User: The target is a CBS domain-containing protein.

Target sequence: MLLVRHIMKKNVLVLTEDATVKDTLDLMLENYAGSVVIVDKETGRKPIGIVTERDILSKIVNLRKPLETPIKEIMSSPVITISPDEPVEKAAELMTEKKIKKLPVVENGELVGIITLTDIVASGVKLEEAVLRELARWFPIRKRQLMGG

Starting minibinder: GLQEKLEEVVNFVNKHDNEDGMMRLLRIIREYLYHPKKMTDEIFYKTLKELLKILKVEEAEYAAQ

A model of the two together, with the target as the first chain:
């Protein structure tokens, strides 16, 4: 059985709750990443929210908010998370239920990774047809083909 | 308008799950937000149009492989 811990990325981009949109956008671009997990100030290890490129577009650009906007104003909170010990299929189900494609992975209350819909698809795991249909409805997945020509 | 063009680019990038396209869009958005006197609404609009045109060409080439 393929578990979340087997396909999650352990190098997770984080910022603390006192960060700004500017900090977040810079980090996303510096690291070629579409999301940043927001962690508590006290430990730096407990996720309290997540910000995606979609949040920047919808909550900053469309509403013409300044770069110095505190990230707490636009982050998704409380953050929806998953255990590294769950089956990958459970991550996919949660993604369809909550209409999200990235889940911070939490063990003993602390951030240990992030799992994405792209990672699940790349893993080759067989998903229930209903789950595949819902994911494709909300989150089309780019397929890459090597053409032999 | 500008908001409609931005949504058009976002929808195209999402429809084709184009992560690189999204990062290129975010770079343009950073310029727009960081340098509003240089990256005016008019320039931002034109830049979005150019990006969308490029992404459509690249997508057509990808689909032909």
């Amino acid at each position: 059985m393929l578990l979340v811990r087997h396909i999650m990325k352990k190098n997770v981009l984080v910022l603390t709750e006192d960060a700004t949109v500017k900090d977040t956008l810079d980090l996303m671009l510096e690291n070629y990443a579409g999301s940043v997990v927001i962690v508590d100030k006290e430990t730096g290890r407990k996720p309290i929210g997540i910000v995606t490129e979609r949040d920047i577009l919808s909550k900053i650009v469309n509403l013409r908010k300044p770069l110095e906007t505190p990230i707490k104003e636009i982050m998704s909170s409380p953050v929806i998370t998953i255990s590294p010990d769950e089956p990958v299929e459970k991550a996919a189900e949660l993604m369809t239920e909550k209409k999200i494609k990235k889940l911070p992975v939490v063990e003993n209350g602390e951030l240990v990774g992030i799992i994405t819909l792209t990672d699940i698809v790349a893993s080759g795991v067989k998903l229930e047809e209903a789950v595949l249909r819902e994911l494709a409805r909300w989150f089309p997945i780019r397929k890459r083909q090597l053409m032999g020509g | 308008g500008l908001q409609e063009k931005l949504e058009e680019v976002v929808n195209f990038v999402n429809k084709h799950d184009n992560e690189d396209g999204m990062m290129r869009l975010l770079r343009i958005i950073r310029e727009y937000l960081y340098h509003p006197k240089k990256m005016t609404d008019e320039i931002f609009y034109k830049t979005l149009k150019e990006l969308l045109k490029i992404l459509k060409v690249e997508e057509a080439e990808y689909a032909a492989q």

Advisor: Every structure and outcome here is computed rather than measured, with binding judged from predicted interfaces.

User: What does Y32L do to the starting binder?

Advisor: The binder's Y32, in helix 2, hydrogen bonds to target R64. With leucine there, computed binding goes down. L32 finds no lasting partner, and binder N18 loses contact with target R142. The missing hydroxyl probably matters, since a leucine side chain cannot hydrogen bond. The starting design stays.

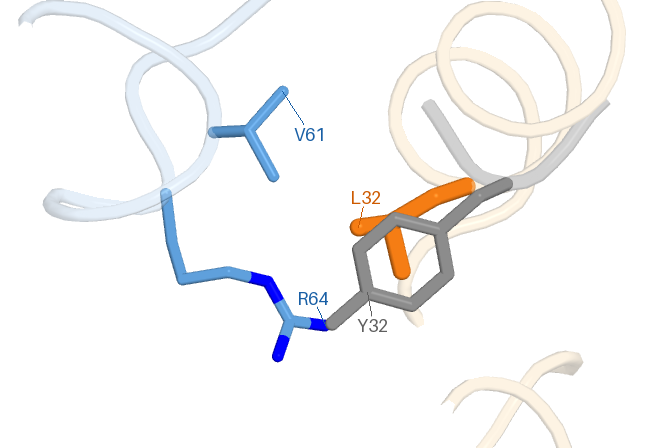
Y32L near target V61 and R64, with the old side chain gray, the new one orange and target residues blue. Only one of the repeated predictions is pictured each time, with dashes for its possible hydrogen bonds; a bond that most other predictions lack is treated as absent in the text.

User: What about I29Q?

Advisor: Binder I29, also in helix 2, rests against target L57 and V61. The mutation lowers computed binding and is dropped. Glutamine keeps both contacts, adds target I56 and hydrogen bonds to the backbone of I56 and L57. Those bonds may not repay the cost of taking a polar amide out of water and placing it among hydrophobic residues.

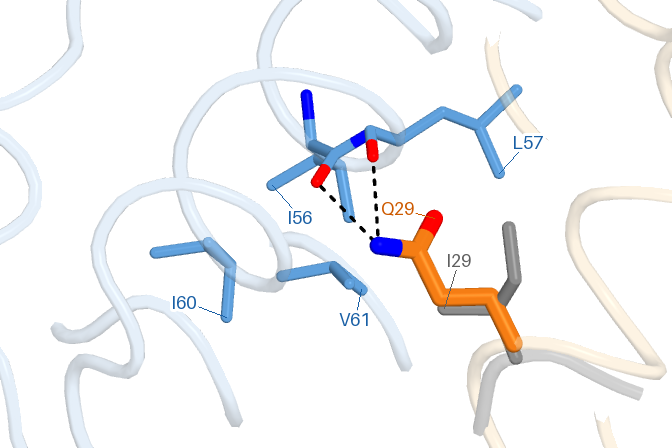
I29Q beside target I56, L57, I60 and V61.

User: How does H16Y fare?

Advisor: H16, at the end of binder helix 1, makes a backbone hydrogen bond to target R142. Computed binding goes up, making this the best design so far. Tyrosine only grazes target P140, so its own contacts do not explain the gain. The benefit may be indirect: binder L6 now meets target L63, and binder E19 forms a salt bridge with target K101, though it also approaches the like-charged E53.

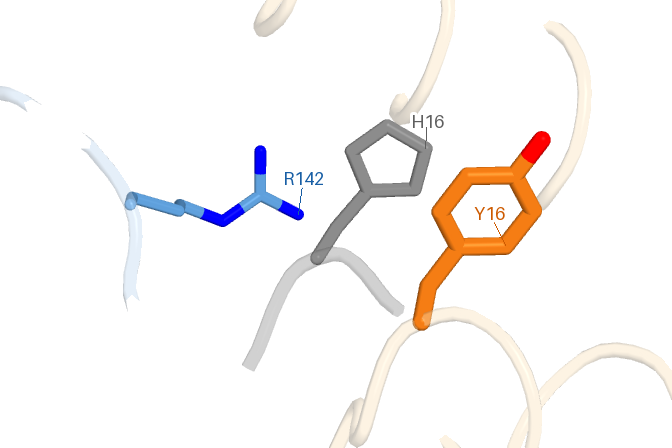
H16Y beside target R142.

User: With Y16 in place, what does M23L do?

Advisor: M23 in binder helix 2 lies across target M28, L29, Y32 and A33. Computed binding is about unchanged, so methionine stays. The shorter leucine reaches only Y32 and A33 of that patch, while binder E19 trades its salt bridge for a hydrogen bond to the backbone of target G34. A shorter hydrophobic side chain seems sufficient here.

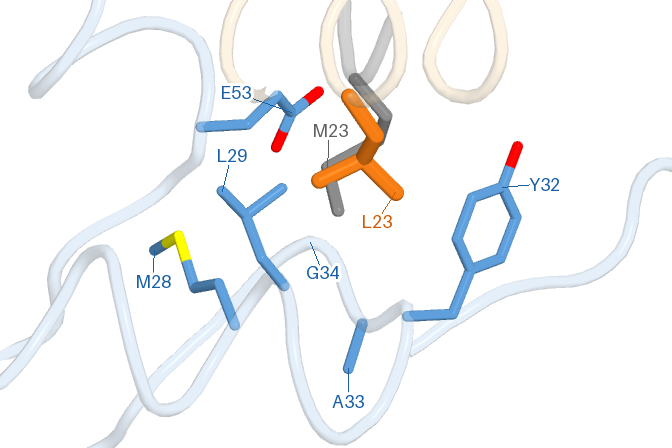
M23L among target M28, L29, Y32 and A33.

User: And E19R together with Y34F?

Advisor: Both sit in binder helix 2. E19 pairs with target K101 near E53, and Y34 touches target K22, D26 and L67, hydrogen bonding to D26. This candidate's computed binding goes down, and neither mutation is kept. The binder shifts, with R19 lying against target Y32 and bonding to its backbone, while F34 retains only K22 and L67. Losing either original polar interaction could hurt, but their effects cannot be separated.

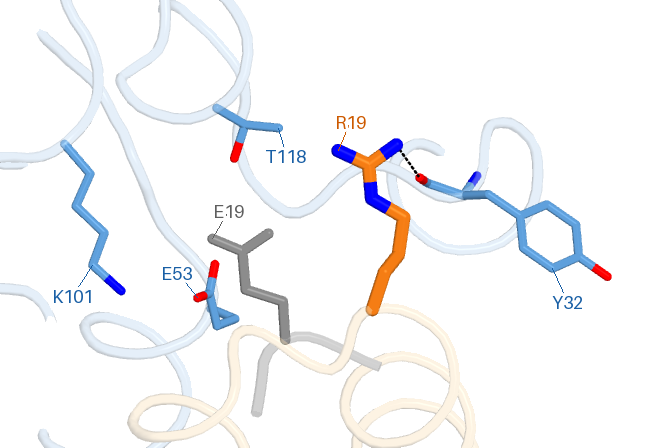
E19R with target Y32, E53, K101 and T118.

User: What happens with L26M?

Advisor: L26, midway along binder helix 2, nestles among target L25, E53, I56 and L57. Computed binding falls, so leucine remains. Methionine misses target L25, the binder moves, and its N14 and D17 lose their polar links to target R54. A longer, unbranched side chain may seat the helix less well.

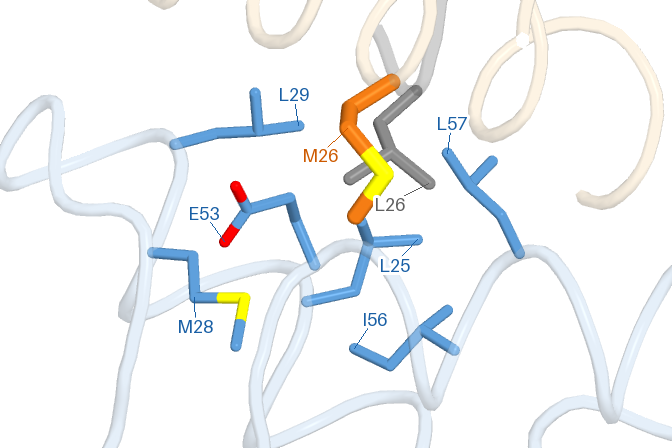
L26M among target L25, E53, I56 and L57.

User: What about D20F with M22W?

Advisor: In binder helix 2, D20 hydrogen bonds to target Y32, and M22 contacts target E53, R54 and L57. The pair sends computed binding sharply down and is discarded. F20 has no stable contact, and W22 keeps E53 and L57 but loses R54. The lost hydrogen bond, the rigid bulk of tryptophan, or both could be responsible.

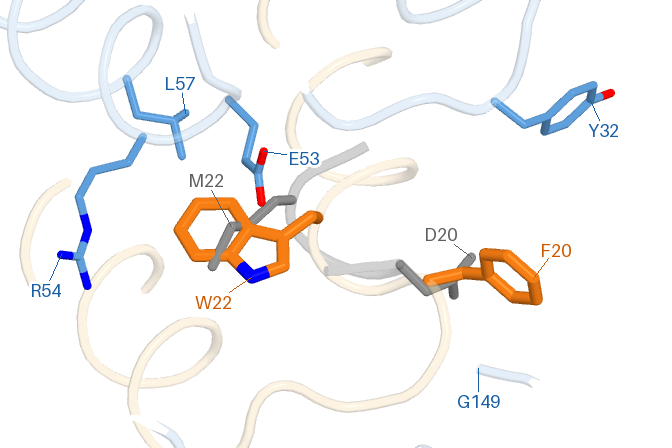
D20F and M22W with target Y32, E53, R54 and L57.

User: How do E19F and L26V do together?

Advisor: Binder E19 bridges to target K101 near E53, while binder L26 touches target L25, E53, I56 and L57. Computed binding holds about level, and the pair is not adopted. F19 spreads over target Y32, A33, G34 and E53, and V26 meets target L29 and L57. The ring's new packing might offset valine's smaller reach, or each mutation might simply be tolerated.

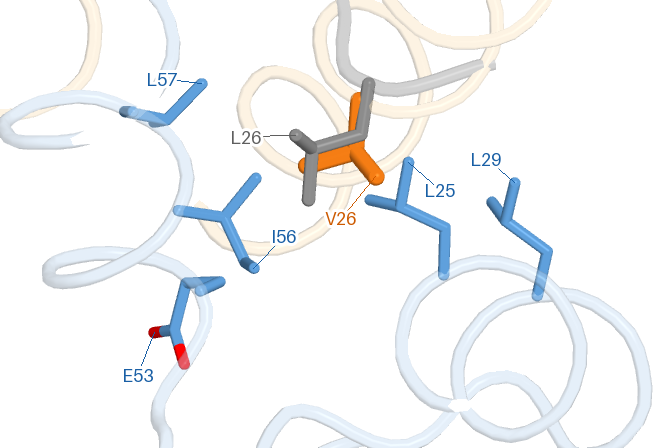
L26V among target L25, L29, E53, I56 and L57.

User: What does N14G do?

Advisor: N14 in binder helix 1 leans on target R54 and hydrogen bonds to it. With glycine, computed binding goes down, so asparagine stays. G14 makes a backbone hydrogen bond to target K101, the binder repositions, and its D17 loses target R54 and P140. Removing the side chain probably removes a support, and glycine may also loosen the helix.

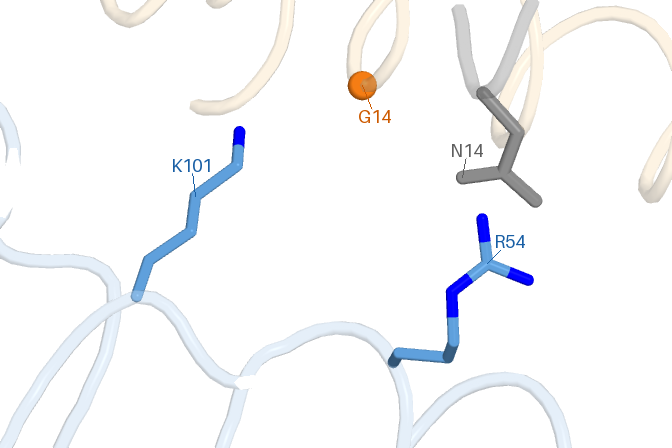
N14G near target R54 and K101.

User: And R27Y?

Advisor: Binder R27, in helix 2, lies against target L29. There is little change in computed binding, and arginine is retained. Tyrosine only brushes L29, which suggests that close packing at this position contributes little.

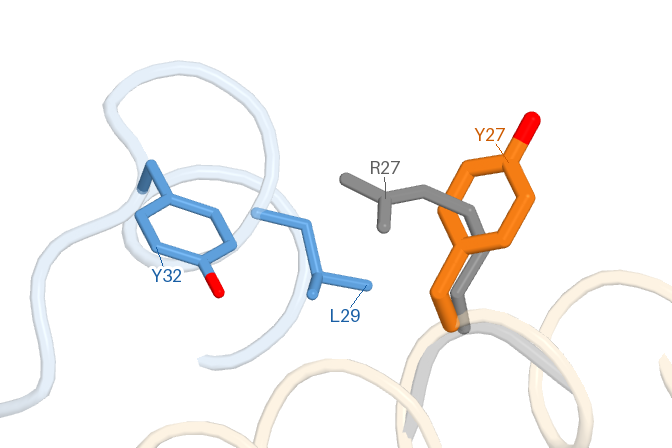
R27Y near target L29 and Y32.

User: What about L26Y?

Advisor: Binder L26 occupies the patch formed by target L25, E53, I56 and L57. Computed binding drops steeply, and the candidate is set aside. The prediction cannot place the binder reliably, so no new contacts can be trusted. Taken with methionine and valine, this suggests a site suited to compact, branched side chains, with too little room for an aromatic ring.

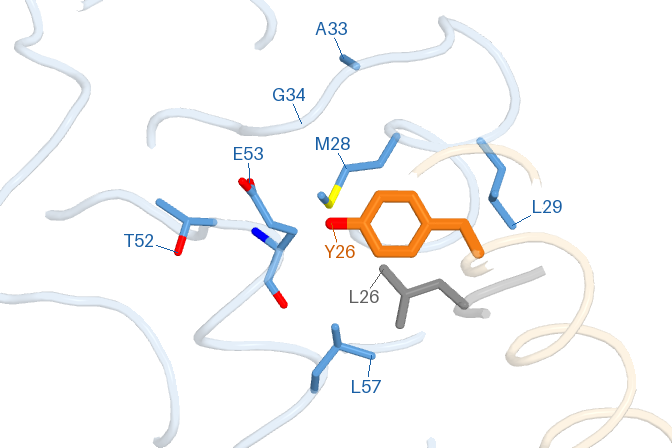
L26Y with target M28, L29, A33, E53 and L57.

User: How does R30V turn out?

Advisor: R30 in binder helix 2 runs along target L25 and L29 and forms a salt bridge with D26. Valine brings computed binding down and is not kept. It touches only target L29. Arginine likely suits this spot because its long stem covers the leucines while its charged tip reaches the aspartate.

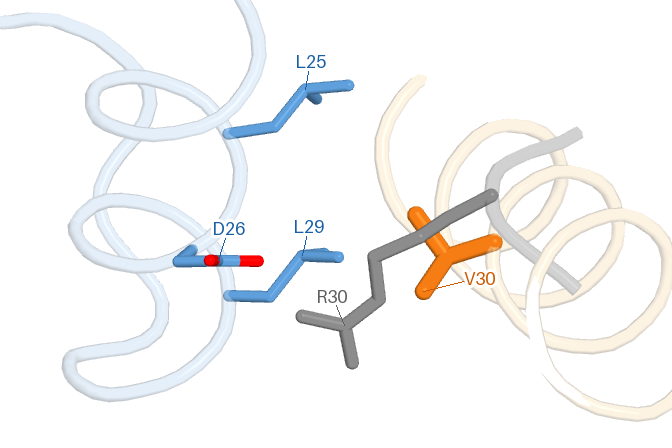
R30V beside target L25, D26 and L29.

User: What does Q3Y do?

Advisor: Q3, early in binder helix 1, hydrogen bonds to the backbone of target V61. Computed binding rises, and Y3 joins Y16 in the best design so far. The tyrosine lies against target R64, plausibly helping because aromatic rings pair well with arginine's flat, positive group. Binder N18, E19 and I29 also gain contacts with target R142, Q145 and V61, respectively.

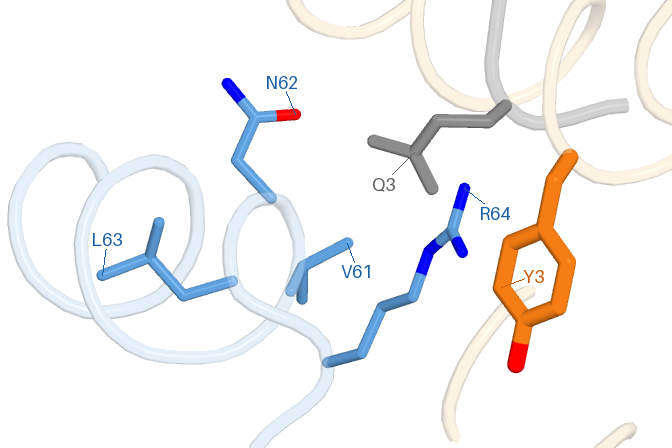
Q3Y near target V61, N62, L63 and R64.

User: On that design, what about E19S with E58A?

Advisor: Binder E19 touches target E53 and Q145 and pairs with K101, while E58 in binder helix 3 skims target R144. Computed binding goes down, so both glutamates stay. S19 hydrogen bonds to target E53, and A58 has no persistent contact. The lost salt bridge is an uncertain explanation, since earlier candidates lose it at no clear cost and neither mutation is tested alone.

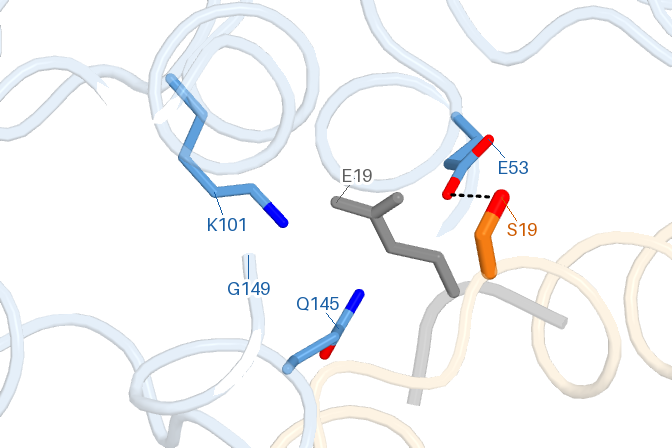
E19S with target E53, K101, Q145 and G149.

User: And V13I?

Advisor: V13 in binder helix 1 makes only a glancing contact with target L57. The result is a large fall in computed binding, and valine remains. I13 holds no regular target contact, binder E19 loses target K101, and binder M22 loses target R54. Direct contacts hardly explain so large an effect; the extra carbon may disturb how the binder's helices fit together.

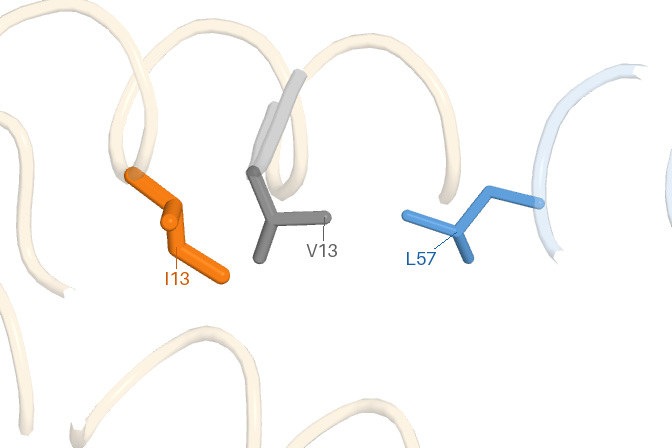
V13I near target L57.

User: What happens with N14F and L33Y?

Advisor: Binder N14 hydrogen bonds to target R54, and L33 in binder helix 2 touches target L67. Together the mutations move computed binding up, and both enter the best design so far. F14 makes a backbone hydrogen bond to R54 and covers target R54, L57 and S58, while Y33 still meets L67. The broader packing of F14 is a plausible cause, but neither mutation can be credited alone.

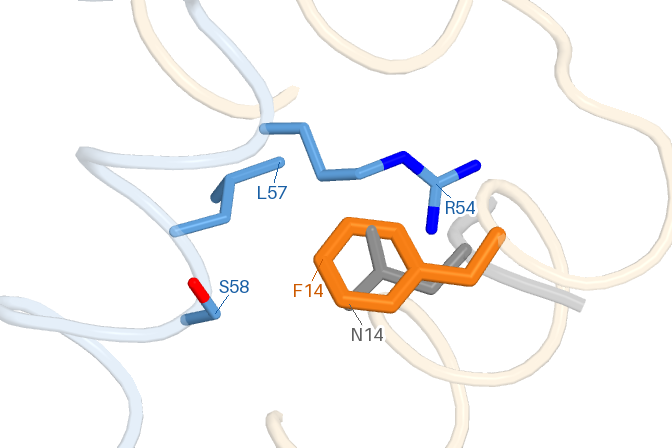
N14F beside target R54, L57 and S58.

User: How does Y62F compare with that design?

Advisor: Y62 in binder helix 3 lies along target R142, K143 and R144, hydrogen bonding to the K143 backbone. Computed binding stays about the same, and tyrosine is retained. Phenylalanine touches only R142, so the hydroxyl and the extra contacts appear dispensable.

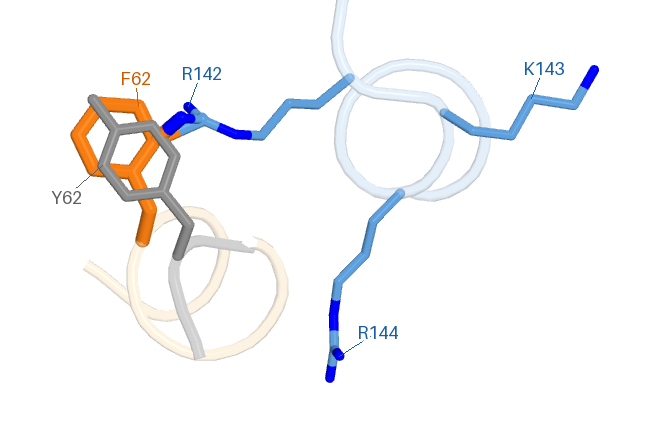
Y62F beside target R142, K143 and R144.

User: What about Y16K?

Advisor: Binder Y16 lightly touches target P140 and R142. The swap leaves computed binding essentially where it is, and Y16 stays. Lysine makes the same faint contacts, suggesting that the earlier gain from replacing histidine does not depend on tyrosine's ring.

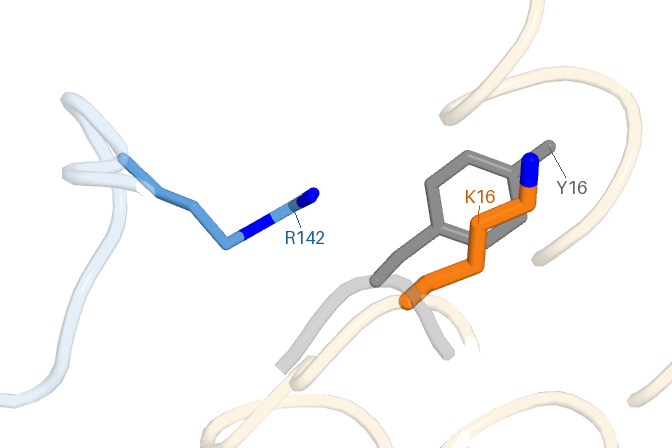
Y16K beside target R142.

User: And K15L?

Advisor: K15 in binder helix 1 just reaches target P140. Computed binding hardly moves, so the mutation is not carried forward. Leucine has no consistent target partner, as might be expected at a peripheral position.

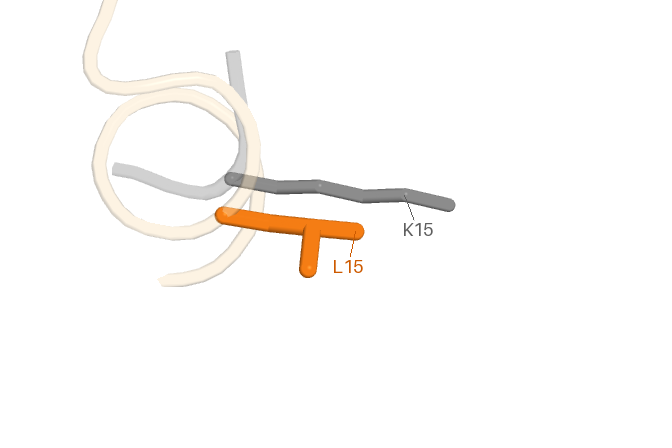
K15L, with no target residue close enough to be drawn.

User: Which design is best overall, and what does this target want from a binder?

Advisor: The best design carries Q3Y, N14F, H16Y and L33Y. Its computed binding is far above that of the starting design, and its interface is confidently predicted.

Its sequence is: GLYEKLEEVVNFVFKYDNEDGMMRLLRIIREYYYHPKKMTDEIFYKTLKELLKILKVEEAEYAAQ

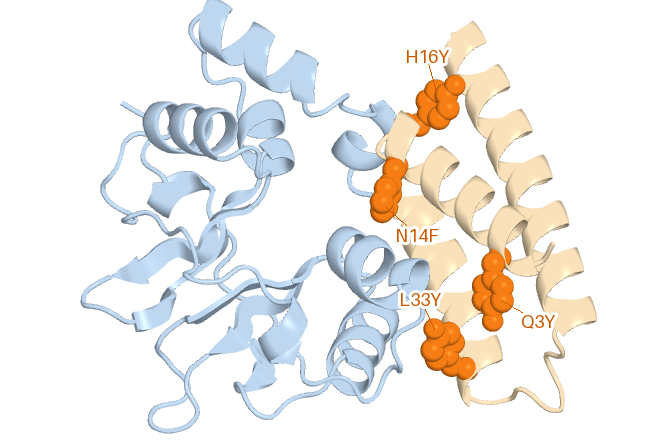
The whole final complex, with the target pale blue, the binder pale orange and the side chains that differ from the start as orange spheres.

The predictions favor a binder whose helix 2 lays hydrophobic side chains, M22, M23, L26 and I29, across the target surface around L25, L29, I56, L57 and V61. Binder position 26 does best compact and branched, and position 29 nonpolar. Around that core, they favor binder R30 pairing with target D26 and tyrosine at binder position 32. The hydrogen bonds from binder D20 and Y34 may also help, though that evidence comes from paired mutations.

In helix 1, the predictions favor tyrosine at position 3 against target R64, and phenylalanine at 14 over target R54 and L57, the latter tested only alongside binder Y33. Binder positions 15, 27 and 62 tolerate the replacements tried, and tyrosine or lysine serves at 16. For computed binding, the changes to avoid are tyrosine or methionine at 26, isoleucine at 13, glycine at 14, glutamine at 29, valine at 30, leucine at 32, and bulky aromatics at 20 and 22 together.